Substitutions in a minibinder against a flavodoxin-like protein

The target is a flavodoxin-like domain-containing protein from Bacillota.

Target sequence: MLEKVIVLYKSNTGFTQKYAEWVANELNCSAISITEINVNELQSYDTIVFGGGLYAGKINGLKSIKNDIFKMNDKNIIIFVTGATPKEAIKIEEIKNANFSLKEKENFHLFYFHSGMNYEKMGLGSKGMMSIFKAILKIKKDKSPEEQGMYDTITKSNDYSKKEYINPLIEYIKTI

Starting binder sequence: SPDEREIERLQKELEALIKGDGSPKVRARMLEVMAKIALLAAKIGDYKTIVKLYKVFKKQFVN

Backbone model:
Amino acid sequence: MLEKVIVLYKSNTGFTQKYAEWVANELNCSAISITEINVNELQSYDTIVFGGGLYAGKINGLKSIKNDIFKMNDKNIIIFVTGATPKEAIKIEEIKNANFSLKEKENFHLFYFHSGMNYEKMGLGSKGMMSIFKAILKIKKDKSPEEQGMYDTITKSNDYSKKEYINPLIEYIKTI
Amino acid sequence: SPDEREIERLQKELEALIKGDGSPKVRARMLEVMAKIALLAAKIGDYKTIVKLYKVFKKQFVN
């Protein structure tokens, strides 16, 4: 008998949604935005996967759903976090400490998926700030290596996501 | 210089905003303050401040 699984997500620029859909497809279940979920329906699931993007050490969308998923003591809870920072530079324990209580940390598993920067889908204010940085650096004739790296990043979107990055999460769920 | 002092004042405001409640109002003010810092820093050729500011912006507003 297959366990009943749901994948929930909060996505601003699409990367977290893409990962949520890849996970749901591998698990043959639905991926649903937390803005569309009826939280009362969560009782019918054995395993709840939630994905959010990392912003200043905080997991996007977690605050709005955390109490609903952790008050249910009989669920397998899995968290995935997406971010533009390479996995090698990510400190998982810092993410856990910033987002979860000691009690909560005993009741979930957390995975990190490298994503990227989607300039085209940024909010208007963030897009404006990016334009300011780009204009300032465009004028500077002799850029340092760090300044050149910044300019190159600003002038193009980057997508580092890969479907295989979900495999450790999928393998974990198969072990329950 | 007056521009350097204004940058320092704005940097202190930014630090306080980062510690704030993360509301839409606070986040809108953060972007406004960052824009002011960036333009003043560019005016005086302070690209160290511009690079540092970009790192803060990425951390707060980018994925």

Every structure here is modelled, and every verdict on binding is a prediction drawn from the modelled interface rather than a measurement.

The first mutant, N to T at position 63 of the binder, is predicted to leave binding about as it is. In the binder's terminal loop, asparagine hydrogen-bonds to the target's S115. Threonine instead bonds to target Y55 and rests against Y55 and G83, keeping the backbone hydrogen bond to A84, while binder V62 loses target M122. One small polar residue seems able to stand in for another, and the starting sequence remains the working design.

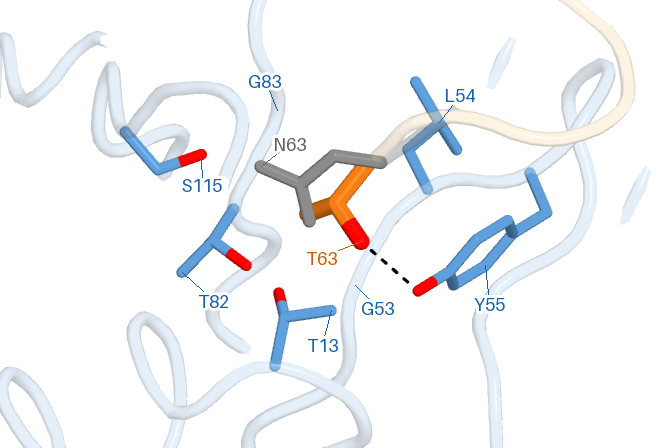
N to T at position 63, with the old side chain gray, the new one orange, and target residues including Y55, G83 and S115 blue. Dashes in these pictures mark polar contacts in a single prediction; the description keeps to bonds found in a majority of the models.

Here A to D at position 38 and N to F at position 63 are examined together. Predicted binding is greatly diminished. The mutant cannot be placed reliably on the target, so there are no new contacts to read. Binder A38, in helix 2, lies at the edge of the target's nonpolar M129, I132 and I136, where a charge may be costly, and phenylalanine cannot make asparagine's side-chain hydrogen bonds. Either substitution could be responsible.

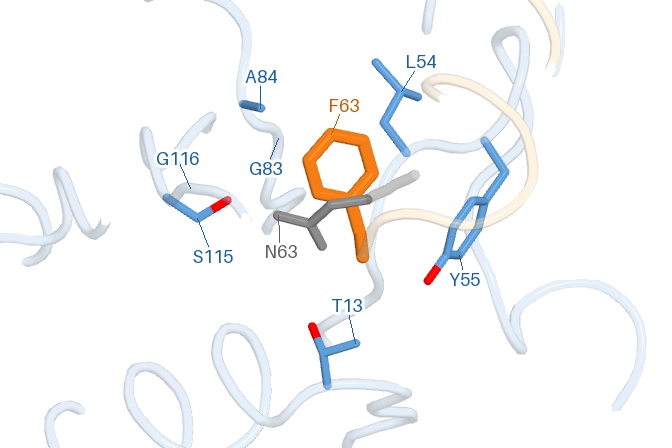
N to F at position 63, with target Y55, A84 and S115.

If V to S at position 56 goes ahead, the mutant is expected to roughly match the working design as a binder. This helix 3 position has no lasting contact with the target as either residue, which probably explains the indifference.

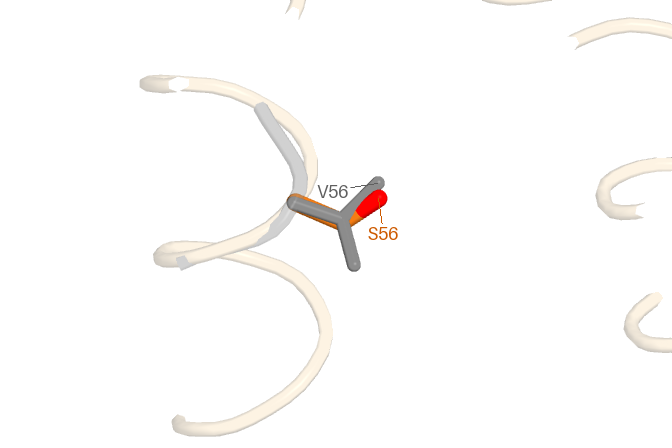
V to S at position 56, with no target residue near enough to draw.

A shortening in helix 3, I to V at position 50, leaves predicted binding much the same. Both side chains lie against the target's F133 and I136. Binder L39 gains contact with target I132, while binder Y47 loses target L137. The working design keeps isoleucine.

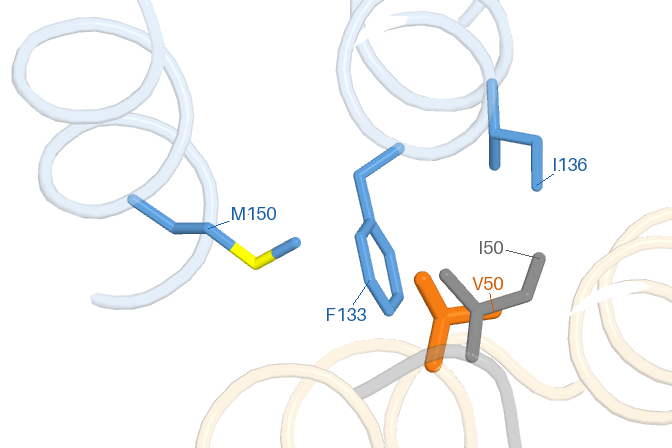
I to V at position 50, with target F133, I136 and M150.

Next, L to K at position 39 is examined. Computed binding is essentially unaffected. From helix 2, leucine only grazes the target's I132 and I136, and lysine grazes I132; binder V62 also loses target M122. At the rim of the interface, the charge can presumably stay in water. The substitution is not retained.

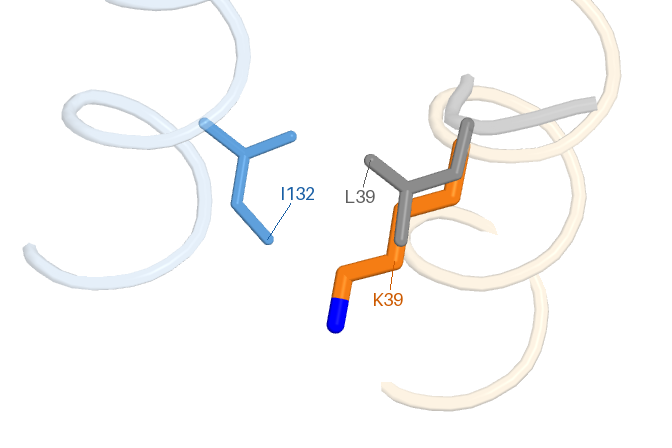
L to K at position 39, with target I132.

If K to V at position 58 and Q to N at position 60 both go ahead, the working design is predicted to be outperformed. Both sit late in helix 3. Lysine lies against the target's M117, whereas valine meets A84. Glutamine only brushes target Y55 and A56, whereas the shorter asparagine settles against A56 and hydrogen-bonds to the backbone of G57.

Binder M30 also gains target A56, binder N63 gains G83, and the backbone of binder F61 bonds to target S126. The backbone pairings of binder K59 with target A56 and binder N63 with target A84 are lost. The binder's end appears to reseat against the target's loops, though this mutant cannot divide the credit. Both substitutions enter the working design.

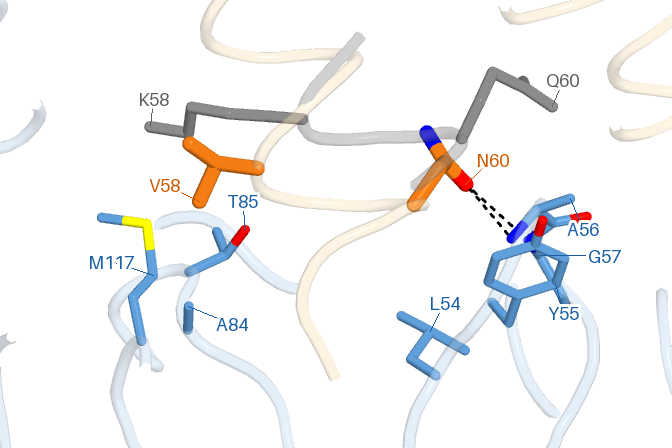
K to V at position 58 and Q to N at position 60, with target A56, G57, A84 and M117.

Repeated in this new background, I to V at position 50 strengthens predicted binding and is carried forward. Valine again keeps the contacts with target F133 and I136, and binder L39 again gains I132. This time binder A35 also reaches target M129, and binder Y47 gives up nothing. The smaller side chain may let helix 2 sit closer, with a benefit that depends on the rest of the binder.

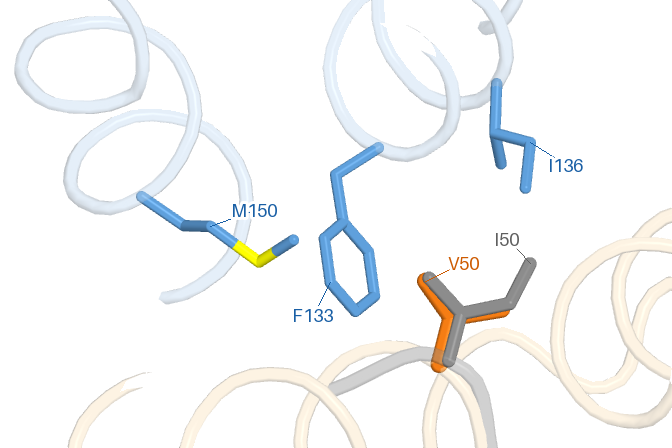
I to V at position 50, beside target F133, I136 and M150.

Here V to I at position 58 is examined. Modelled binding hardly changes. Either residue touches the target's A84. Binder V62 and N63 gain backbone hydrogen bonds to target A84 and T82 respectively, but the bonds to target G57 and S126 and the contact with G83 disappear. The exchanges seem to balance, and valine stays.

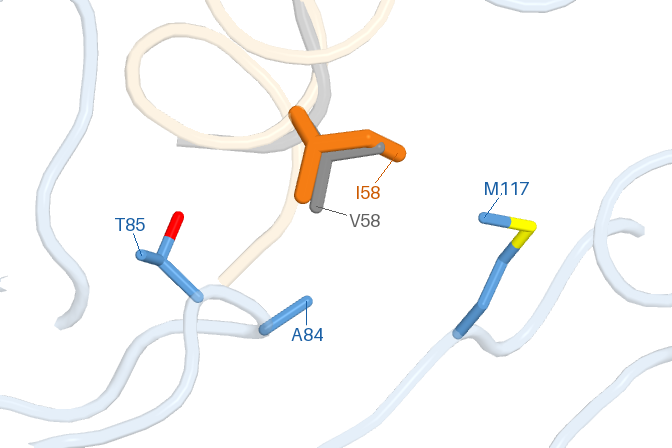
V to I at position 58, with target A84, T85 and M117.

If L to E at position 39 and N to D at position 63 go ahead, the working design is expected to remain by far the better binder. Glutamate only skims the target's I132, which leucine now contacts fully. Asparagine sits against target G53, L54 and G83 and hydrogen-bonds to the backbones of L54 and A84. Aspartate, whose charged side chain cannot donate a hydrogen bond, shifts to bond with target T13 and, through its backbone, T82 and S115. Lost nonpolar contact and a displaced terminus are both plausible causes.

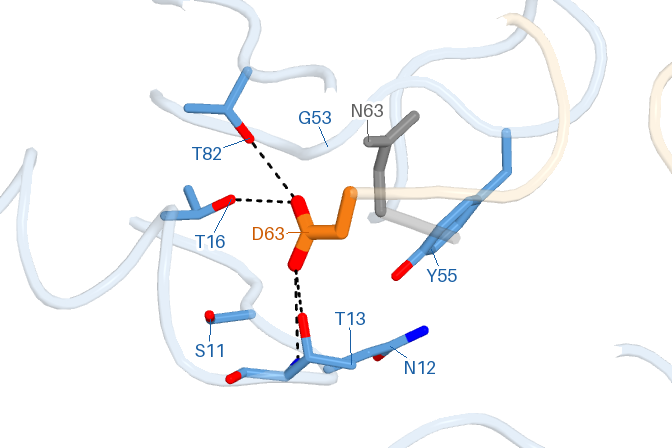
N to D at position 63, with target T13, G53, Y55 and T82.

A loop substitution, F to I at position 61, sharply weakens predicted binding. Phenylalanine's backbone hydrogen bond to the target's S126 gives way to glancing contacts with Y55, A56 and S126. Farther off, binder A35 loses target M129 and binder Y47 loses L137. The ring may hold the loop in a position that a branched side chain cannot support.

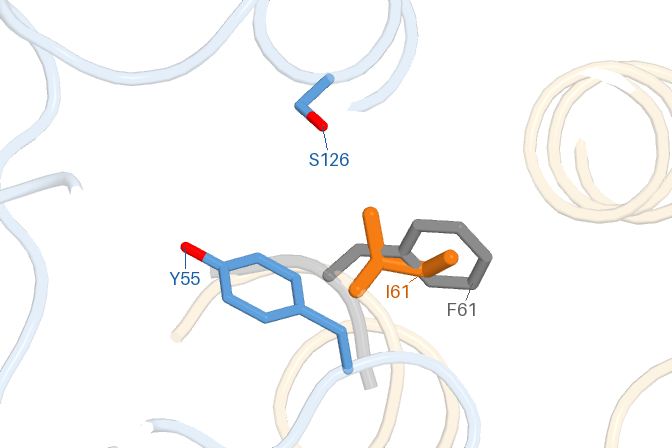
F to I at position 61, with target Y55 and S126.

Now N to L at position 63 is examined. Predicted binding falls steeply. Leucine fits against the target's L54, G83 and A84 but makes none of asparagine's hydrogen bonds to the backbone there. Binder M30 loses target A56, and binder F61 its bond to S126. Since the two side chains are similar in size, the missing polar group is the likely cause.

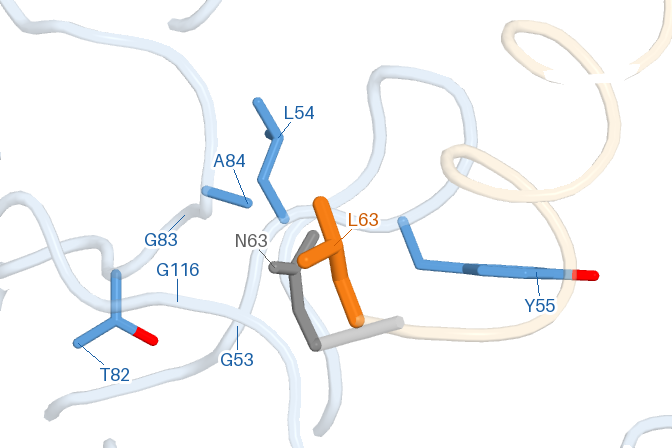
N to L at position 63, with target L54, G83 and A84.

If N to L at position 60 goes ahead, the working design is predicted to be about equalled, so it stays unchanged. Leucine keeps both the contact and the backbone pairing with the target's A56 but lacks the bond to G57. The binder's tail gains bonds to target A84 and T13 while losing its hold on S126 and G83. The G57 bond thus appears dispensable, or at least replaceable.

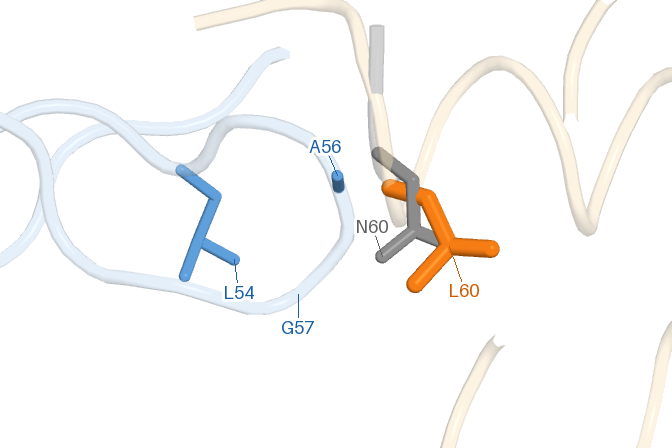
N to L at position 60, with target L54, A56 and G57.

An enlargement at the terminus, N to W at position 63, greatly weakens computed binding. Tryptophan retains only the target's L54, giving up G53, G83 and the hydrogen bonds to the target backbone, and binder F61 loses its bond to S126. The indole is probably too bulky for the niche that asparagine occupies.

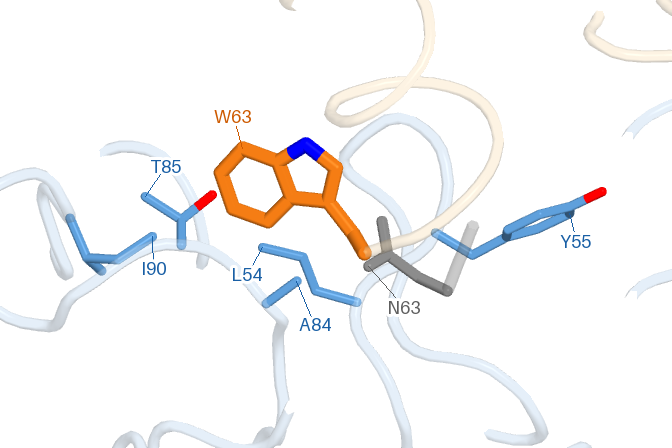
N to W at position 63, with the old binder laid onto the new pose, near target L54, Y55, A84 and I90.

Here N to V at position 60 and N to L at position 63 are examined as a pair. Expected binding is severely reduced. Valine leaves the target's A56 and G57 for a backbone hydrogen bond to N12. Leucine's backbone also bonds to target N12, and it lies against G53, Y55, M117 and the target's own N60, having left L54 and A84. Leucine alone already carries a large penalty, so valine's share is unknown.

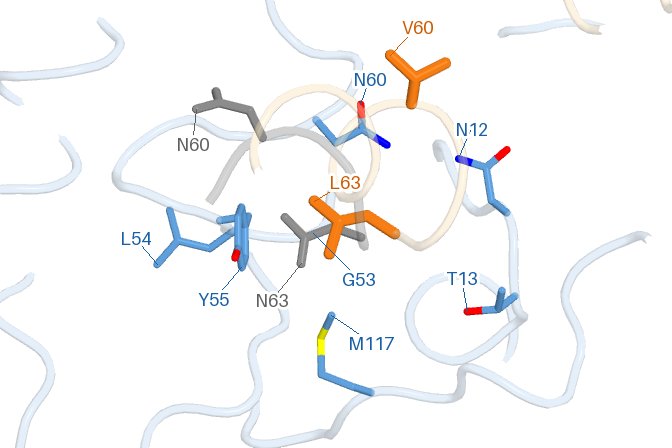
N to V at position 60 and N to L at position 63, with target N12, G53, Y55, N60 and M117.

If V to F at position 50 goes ahead, the mutant is predicted to bind about as well as the working design. The ring keeps target F133 and I136 and extends to L137 and M150. However, binder Y47 loses target I136 and L137, and binder L39 loses I132. Phenylalanine seems to gain surface at its neighbours' expense, and valine is retained.

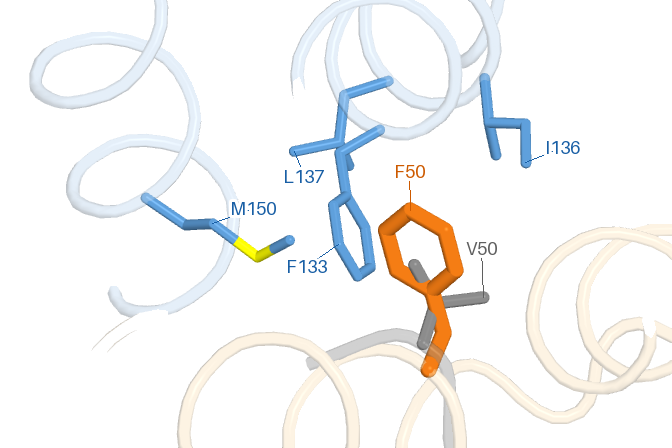
V to F at position 50, with target F133, I136, L137 and M150.

A reversion, N to Q at position 60, weakens predicted binding by a wide margin. Glutamine still touches the target's A56 but loses the hydrogen bonds to A56 and G57. Binder M30, A35 and V58 part from target A56, M129 and A84 respectively. This supports a role for asparagine in the earlier paired gain. Because leucine is tolerated, what matters may be a side chain of asparagine's length that permits backbone pairing with target A56.

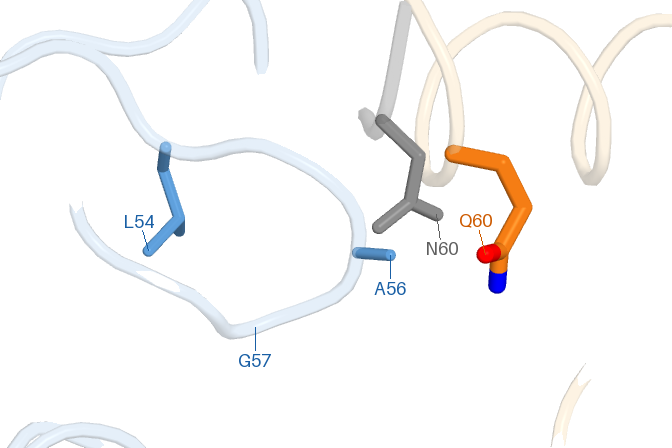
N to Q at position 60, with target L54, A56 and G57.

Next, L to Y at position 39 and A to I at position 42 are examined, both in helix 2. Predicted binding is diminished. Tyrosine loses leucine's contact with the target's I132 and finds no stable replacement, while isoleucine meets I136 as alanine does. The tail shifts too, gaining target A84 through binder V62 but losing the G83 contact and the S126 bond. Added bulk may push helix 2 outward, though neither substitution is tested alone.

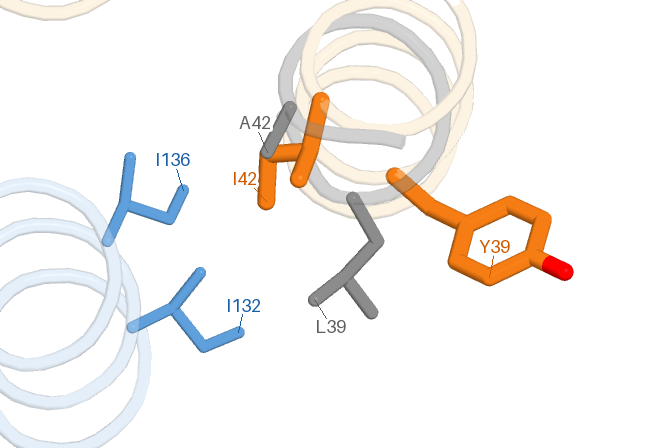
L to Y at position 39 and A to I at position 42, with target I132 and I136.

If R to I at position 27 goes ahead, the working design is expected to be surpassed as a binder, and the substitution is adopted. Both residues reach from helix 2 to the target's Y55 and A56, and binder L31 and A35 actually lose target M129, so the contacts do not explain the gain. A compact nonpolar side chain may simply suit that ring and methyl group better than a flexible, charged one.

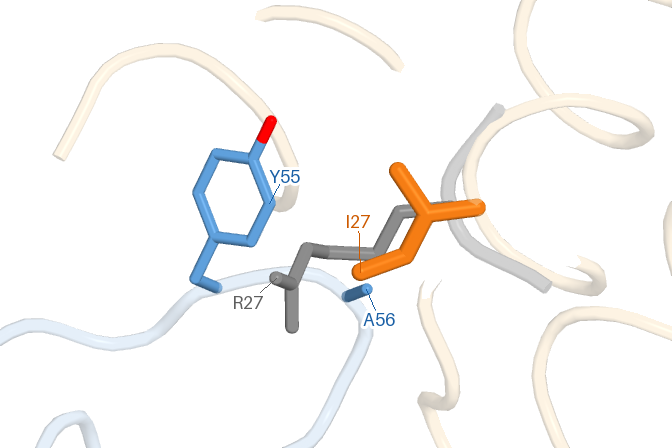
R to I at position 27, with target Y55 and A56.

The best design combines R to I at position 27, I to V at position 50, K to V at position 58 and Q to N at position 60. It is predicted to bind far better than the starting design, with a confidently modelled interface.

Final binder sequence: SPDEREIERLQKELEALIKGDGSPKVIARMLEVMAKIALLAAKIGDYKTVVKLYKVFVKNFVN

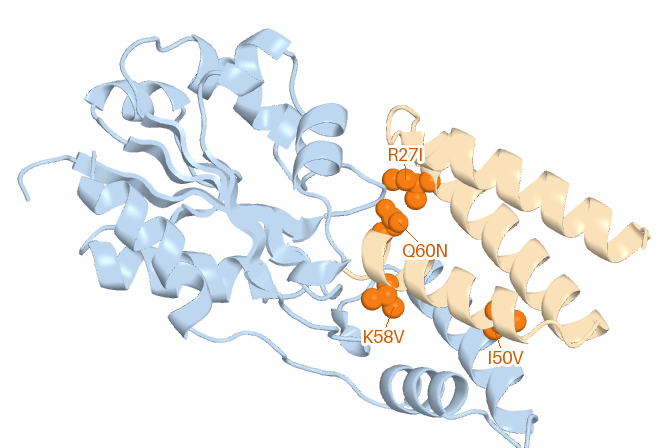
The whole final complex, with the target pale blue, the binder pale orange, and side chains that differ from the start as orange spheres.

The predictions favor a binder that covers the target's nonpolar helical surface, around M129, I132, F133, I136 and M150, with hydrophobic and aromatic side chains. Binder M34, L39, A42, Y47, V50, V51, L53, Y54 and F57 do this, flanked by salt bridges from binder K55 to target E146 and binder K59 to target E94, although most of these positions are never varied. Valine suffices at position 50, and extra bulk brings no predicted gain.

Against the target's loops, the predictions favor isoleucine at binder position 27, valine or isoleucine at 58, asparagine or leucine at 60, phenylalanine at 61, and a small, neutral hydrogen-bonding residue such as asparagine at 63. They argue against glutamine at 60, isoleucine at 61, and leucine or tryptophan at 63. Acidic residues at 38, 39 and 63 and larger residues at 39 and 42 are also suspect, though that evidence comes only from paired substitutions.